# Reshaping a nanobody against a Nakamurella DUF6457 protein

The target was a DUF6457 domain-containing protein from Nakamurella, possibly just one domain of it. The site was largely helical and rich in charged side chains, and it took in the amino terminus.

Target sequence: MSTLEDWLTDASAALSLPPGLVTEQVRDDLLDLTRDIAHNVARIAGPLTCYLVGMAVVNGADPAAAVAQLKRLIEQREPSPEAKPTA

Starting nanobody, 123 residues: QVQLQESGGGLVQAGGSLRLSCTASGRTSSILTMGWFRQAPGKEREFVATVYVDFGYTDYADSVKGRFTISRDNAKNTVYLQMNSLKPEDTAVYYCAAKLSRGAGETERKEYWGQGTQVTVSS

Numbering runs sequentially along each chain, not by an antibody scheme. All structures and binding outcomes here were computed, not measured. A script chose the mutations, always in the binder, and each mutant was built on and compared with the best design so far, called the reference.

## Mutant 1

Grafting Ser30→Asp + Leu32→Phe + Asp54→Tyr onto the starting design greatly loosened its predicted grip. In CDR1, Ser30 had grazed target Arg35 and Leu32 had rested against target Asp28 and Asp32. In CDR2, Asp54 had formed a salt bridge with Arg35, which tyrosine cannot do. No reliable pose emerged to show the new contacts.

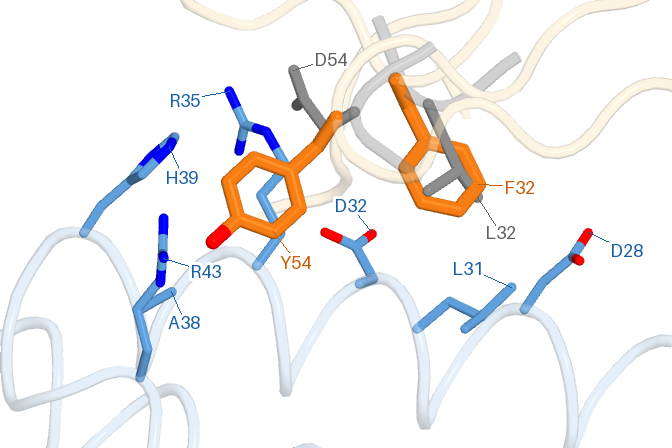
Leu32→Phe and Asp54→Tyr near target Asp28, Asp32 and Arg35, with old side chains gray, new ones orange and target residues blue. Dashes in these pictures mark polar contacts in a single prediction; the text follows the consensus of the predictions, so the two can differ.

## Mutant 2

The Asp54→Arg + Asp59→Tyr mutant showed much poorer predicted binding, with no dependable pose. Asp59 had only brushed target Ser2. The likelier culprit was Arg54, which put a positive charge where an acid had paired with target Arg35.

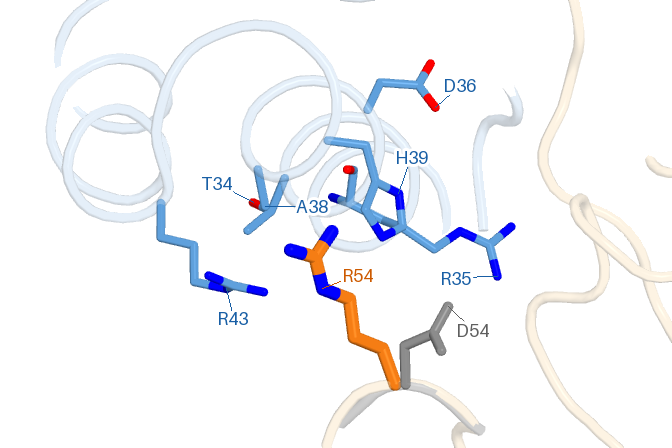
Asp54→Arg laid onto the reference pose, near target Arg35, His39 and Arg43.

## Mutant 3

With Ser29→Phe + Leu32→Glu, the complex was predicted to be far less stable. Ser29 had scarcely reached target Arg35. The mutant could not be placed reliably, but a glutamate replacing Leu32 would plausibly be repelled by target Asp28 and Asp32.

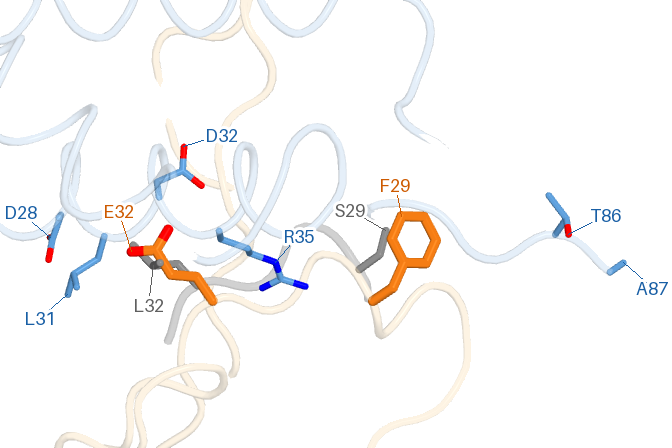
Leu32→Glu and Ser29→Phe with target Asp28, Asp32 and Arg35.

## Mutant 4

Ser30→Asp + Arg109→Leu sharply reduced predicted affinity and left the pose uncertain. Arg109, in CDR3, had lain against target Asp28 and formed salt bridges with target Asp29 and Asp32. Leucine offers that acidic cluster no countercharge, though Asp30 may also have contributed.

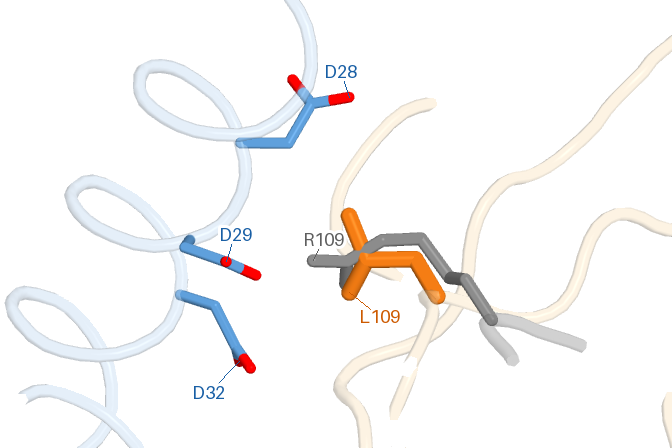
Arg109→Leu beside target Asp28, Asp29 and Asp32.

## Mutant 5

With Tyr52→Trp + Asp59→Asn + Lys99→Arg, the binder was predicted to rank below the reference. Tyr52, in CDR2, had hydrogen-bonded to target Arg27 and Asp28 and packed against Leu31. Lys99, in CDR3, had paired with target Glu24 and Asp28. Both replacements were bulkier, but without a trustworthy pose, crowding remained a guess.

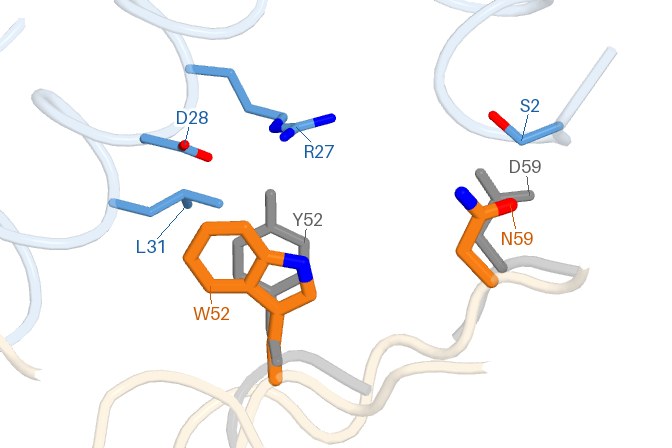
Tyr52→Trp and Asp59→Asn with target Ser2, Arg27, Asp28 and Leu31.

## Mutant 6

What Asp54→Glu + Arg109→Ser did to predicted binding was reduce it. The longer Glu54 still lay against target Arg35 and hydrogen-bonded to His39, but no longer made the salt bridge. Ser109 had no steady contact with the target's aspartates.

The pose shifted, bringing binder Phe55 onto target Arg35 and Ala38 while binder Ile31 lost its backbone hydrogen bond to Arg35. I suspected the missing Arg109 most.

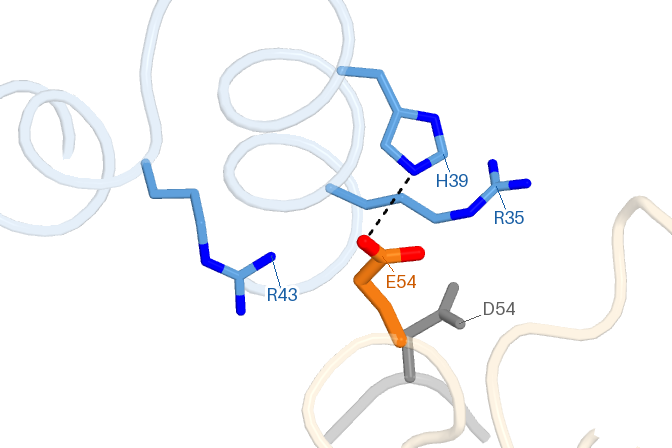
Asp54→Glu with target Arg35, His39 and Arg43.

## Mutant 7

Adding Ile31→Glu + Tyr57→Met + Arg102→Leu loosened the modelled grip severely, and no convincing pose remained. Ile31 had bound target Arg35 through its backbone, and Tyr57, in CDR2, had contacted target Ser2 and Leu4. Arg102, in CDR3, had paired with target Asp29, so leucine took a positive charge away from an acidic surface.

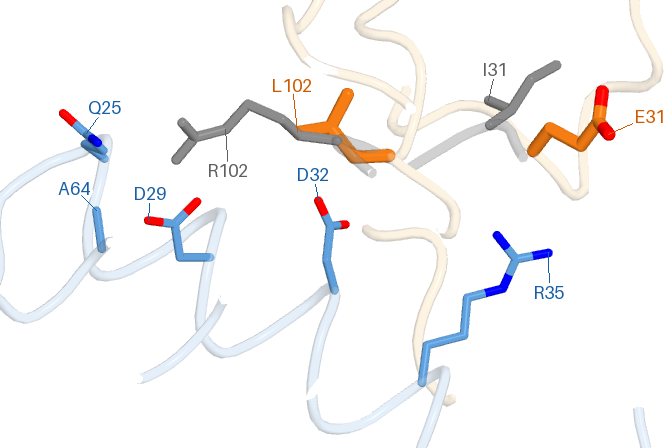
Arg102→Leu and Ile31→Glu with target Asp29, Asp32 and Arg35.

## Mutant 8

The Ser29→Ala + Leu32→Lys + Arg102→Ile mutant showed far weaker predicted binding and no settled pose. Lysine might seem suited to the target aspartates beside Leu32, but any benefit was outweighed. Losing leucine's packing or Arg102's charge could each explain that.

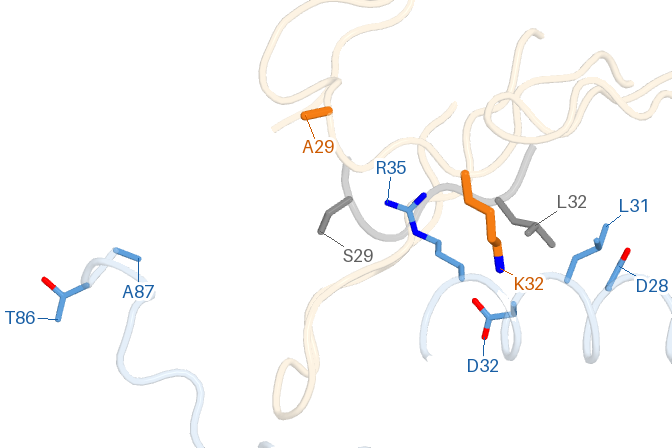
Leu32→Lys and Ser29→Ala with target Asp28, Leu31, Asp32 and Arg35.

## Mutant 9

Once the binder acquired Leu32→Gly + Phe55→Leu + Ser101→Leu, the computed complex was much less stable, with no reliable pose. Glycine removed the Leu32 side chain, and Leu55 replaced a ring that had rested on target Leu31. Ser101, in CDR3, gave up the hydroxyl it could offer its hydrogen-bond partners, target Asp32 and Arg35.

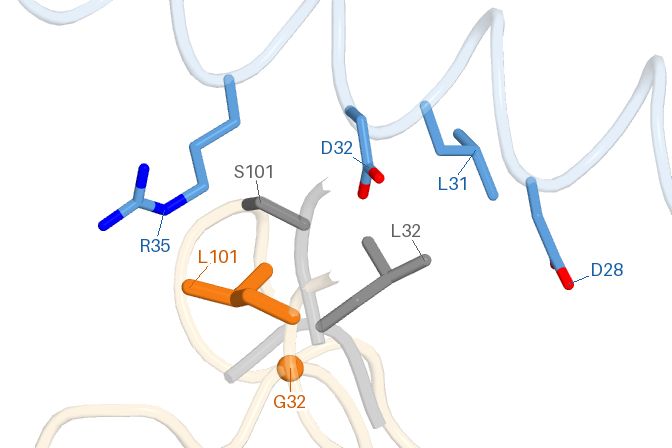
Ser101→Leu and Leu32→Gly with target Leu31, Asp32 and Arg35.

## Mutant 10

Ser30→Thr + Ser101→Tyr + Arg102→Lys was roughly neutral for predicted affinity, and the reference was kept. Thr30 grazed target Arg35 as serine had. Tyr101 exchanged hydrogen bonds for packing against target Leu31, Asp32 and Arg35, so position 101 could accept bulk. Lys102 lost the salt bridge to target Asp29, but its backbone bonded to target Asp32 and Lys71. Binder Asp54 also let go of Arg35, and gains and losses apparently balanced.

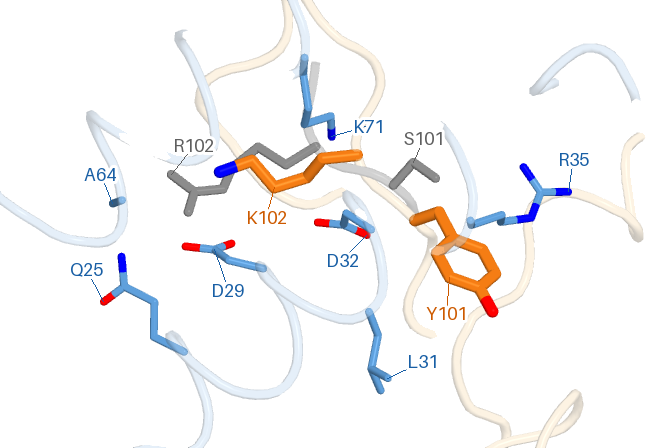
Arg102→Lys and Ser101→Tyr with target Asp29, Asp32, Arg35 and Lys71.

## Mutant 11

With Leu32→Asn + Ser101→Leu + Arg102→Ile, the binder fell far below the reference in predicted binding. Position 32 became polar, while 101 and 102 became purely hydrophobic beside target Asp29, Asp32 and Arg35. That looked a poor match, although no firm pose was available to check it.

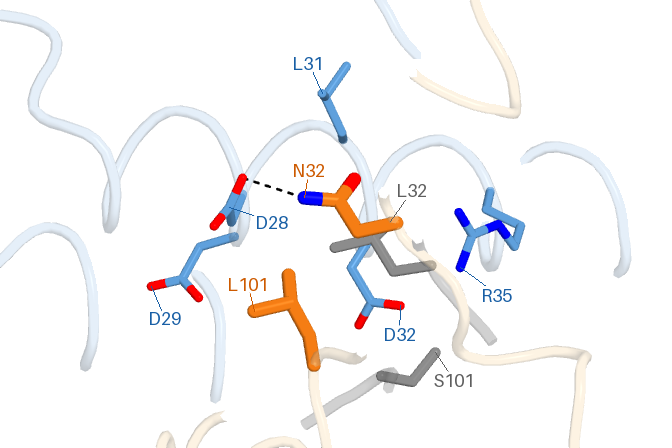
Leu32→Asn and Ser101→Leu with target Asp29, Asp32 and Arg35.

## Mutant 12

The effect of Ser29→Tyr + Ser30→Gly + Leu32→Val was a large drop in predicted binding, with the pose unresolved. Both serines had been marginal to target Arg35. Valine stayed hydrophobic but may have been too short to pack like leucine, or the combination may have reshaped CDR1.

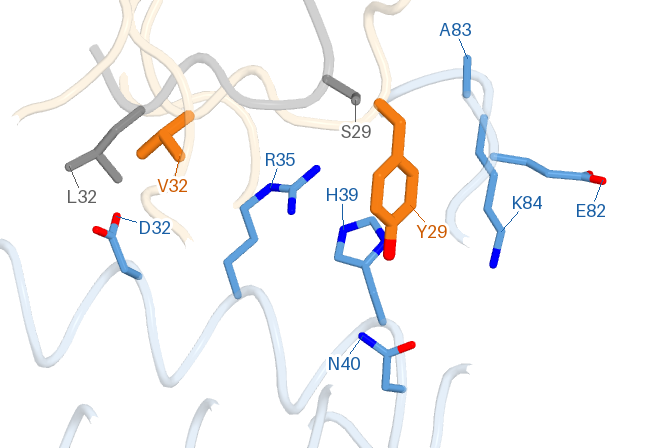
Ser29→Tyr and Leu32→Val with target Asp32, Arg35 and His39.

## Mutant 13

Grafting on Ser29→Asp + Phe55→Arg + Arg109→Lys greatly weakened the predicted grip and gave no credible pose. Arg55 put a charge where phenylalanine had met target Leu31. Lys109 kept its charge but lacked the broad guanidinium group that may have let arginine span target Asp29 and Asp32.

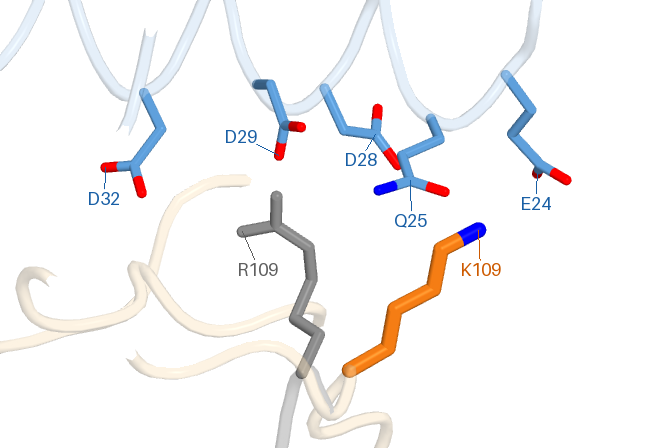
Arg109→Lys with target Asp28, Asp29 and Asp32.

## Mutant 14

The Tyr52→Phe + Tyr57→Met + Gly103→Arg mutant showed better predicted binding and became the reference. Phe52 lost the hydrogen bonds to target Arg27 and Asp28 but stayed on Leu31. Met57 left target Ser2 and Leu4 and only brushed Leu31. In CDR3, where Gly103 had made no steady contact, arginine just reached target Glu75.

Binder Phe47 settled on target Ser2, Asp54 bonded to target His39, and the backbone bond to target Arg35 passed from binder Ile31 to Ser29. The gain may have come from this reseating, and no single mutation could be credited.

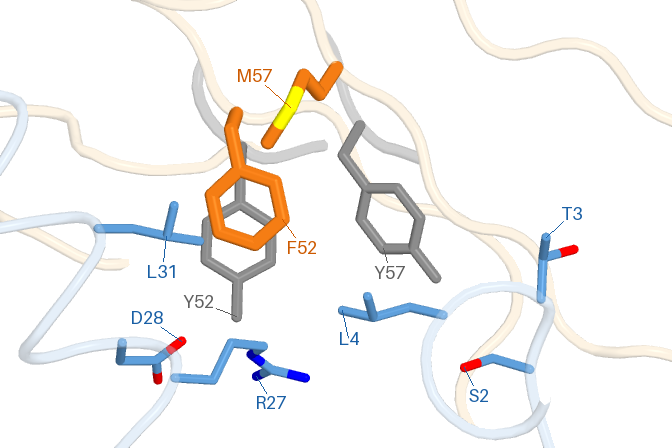
Tyr52→Phe and Tyr57→Met with target Ser2, Leu4, Arg27, Asp28 and Leu31.

## Mutant 15

Given Ser29→Arg + Asp54→Leu + Arg109→Lys, the complex was predicted to be far less stable than the new reference. Leu54 could not keep aspartate's polar links to target Arg35 and His39, and Arg29 probably brought like charge toward Arg35. Arg109 was again removed from the target's aspartates. No clear pose emerged to separate these effects.

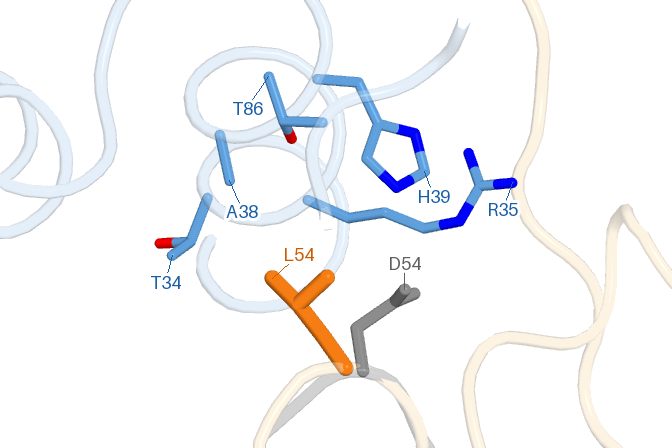
Asp54→Leu with target Arg35, Ala38 and His39.

## Mutant 16

Ser29→Ala + Asp54→Glu enhanced predicted affinity, and this mutant became the reference. Ala29 kept the backbone hydrogen bond to target Arg35, which needs no hydroxyl. Glu54 retained packing on Arg35 and the bond to target His39 but lost the salt bridge, and binder Phe55 came off Arg35.

These contacts did not explain the gain. Still, Glu54 was acceptable here, which pointed toward Arg109→Ser as the problem in mutant 6, albeit on a different background.

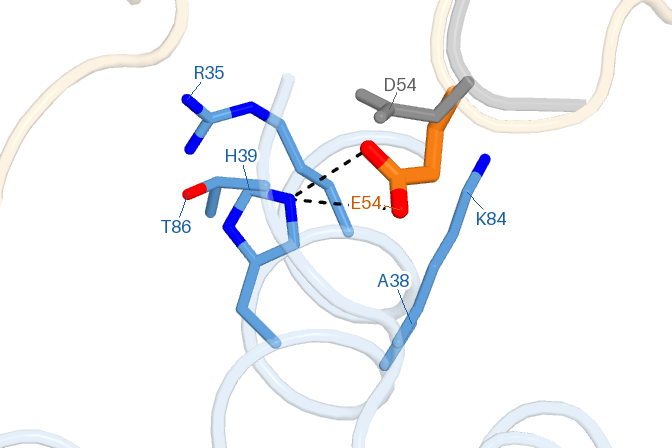
Asp54→Glu with target Arg35, Ala38 and His39.

## Mutant 17

With Ser30→Asn + Phe52→Leu + Ala104→Gly, the binder was expected to rank below the reference. Asn30 remained peripheral, and Leu52 still met target Leu31, though with a smaller side chain. In CDR3, Ala104 had packed against target Lys71 and Arg72. Glycine bonded through its backbone to target Arg72 and Glu75 but lost that packing, which may have mattered more.

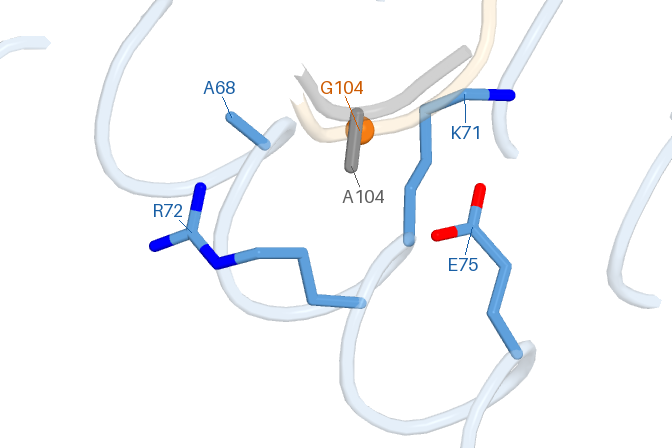
Ala104→Gly with target Ala68, Lys71, Arg72 and Glu75.

## Mutant 18

What Ser101→Thr + Ala104→Leu did was lower predicted binding. Thr101 lay against target Asp32 and Arg35 without serine's hydrogen bonds. Leu104 packed on target Arg72 and Glu75 but lost the Lys71 contact and the backbone bond to Glu75. Binder Leu32 also slipped off Arg35. Alanine seemed the best fit at 104, though neither alternative was tested alone.

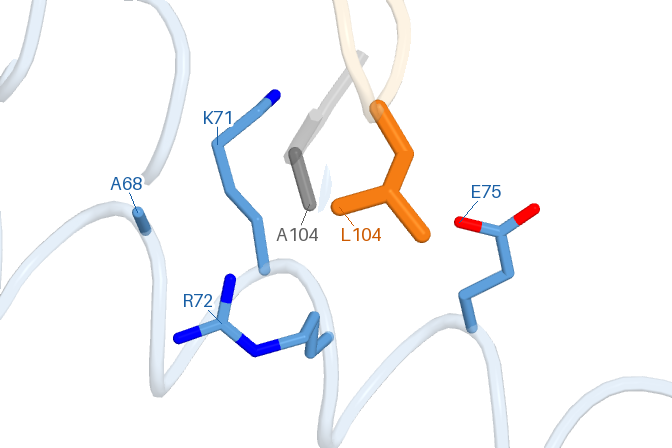
Ala104→Leu with target Ala68, Lys71, Arg72 and Glu75.

## Mutant 19

Introducing Leu32→Arg + Asp59→Asn loosened the predicted grip drastically, leaving no reliable pose. Leu32 had been nestled against target Leu31, Asp32 and Arg35, where arginine could meet both crowding and like charge. Asp59 had by then hydrogen-bonded to target Ser2 and the backbone of Thr3 and Leu4, and neutral asparagine may accept such bonds less well.

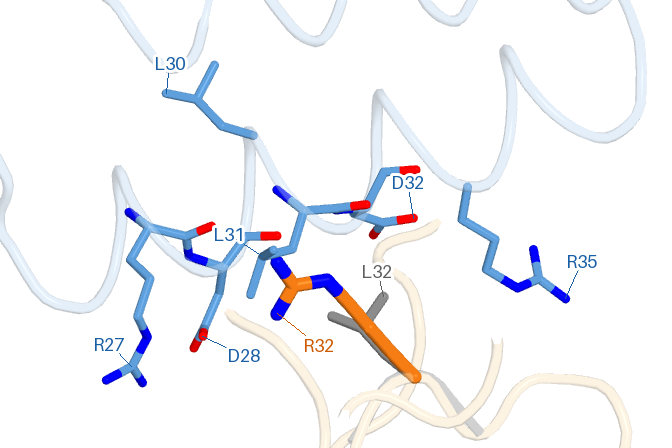
Leu32→Arg laid onto the reference pose, near target Leu31, Asp32 and Arg35.

## What the predictions favored

The best design was mutant 16, carrying Ser29→Ala + Tyr52→Phe + Asp54→Glu + Tyr57→Met + Gly103→Arg. Its predicted binding was far better than the start's, and its modelled interface was moderately confident.

Final sequence: QVQLQESGGGLVQAGGSLRLSCTASGRTASILTMGWFRQAPGKEREFVATVFVEFGMTDYADSVKGRFTISRDNAKNTVYLQMNSLKPEDTAVYYCAAKLSRRAGETERKEYWGQGTQVTVSS

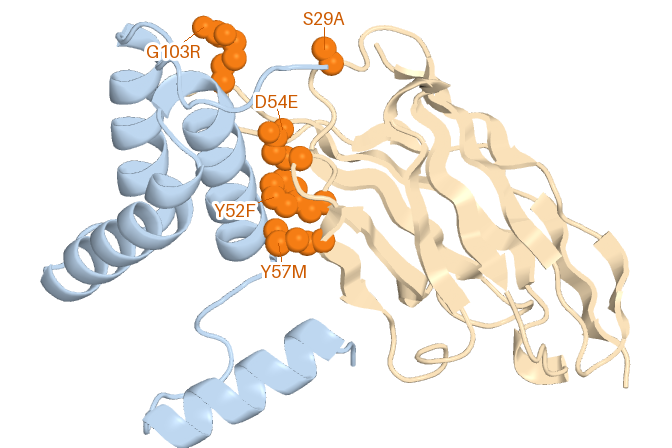
The whole final complex, with the target pale blue, the binder pale orange and side chains that differ from the start as orange spheres.

The predictions favored a positively charged CDR3 facing the target's acids. Binder Lys99 paired with Glu24 and Asp28, Arg102 with Asp29, Arg103 with Glu75, and Arg109 with Asp28, Asp29 and Asp32. Lysine was tolerated at 102, whereas every mutant lacking Arg109 fared worse.

Around target Leu31 and Arg35, they favored leucine at binder position 32, phenylalanine at 52 and serine at 101, where tyrosine was also tolerated. Position 54 suited an acid reaching target Arg35 and His39, with binder Phe55 resting on target Ala38 and Arg43. At the edges, small Ala104 fitted against target Lys71 and Arg72, while binder Asp59 and framework residues Phe47, Tyr60 and Asp62 held the target's amino terminus.

Because mutations always came in groups, the warnings are inferences. The predictions argued against replacing Leu32 or Arg109, putting a basic or hydrophobic residue at 54, and placing aliphatic side chains at 101 or 102.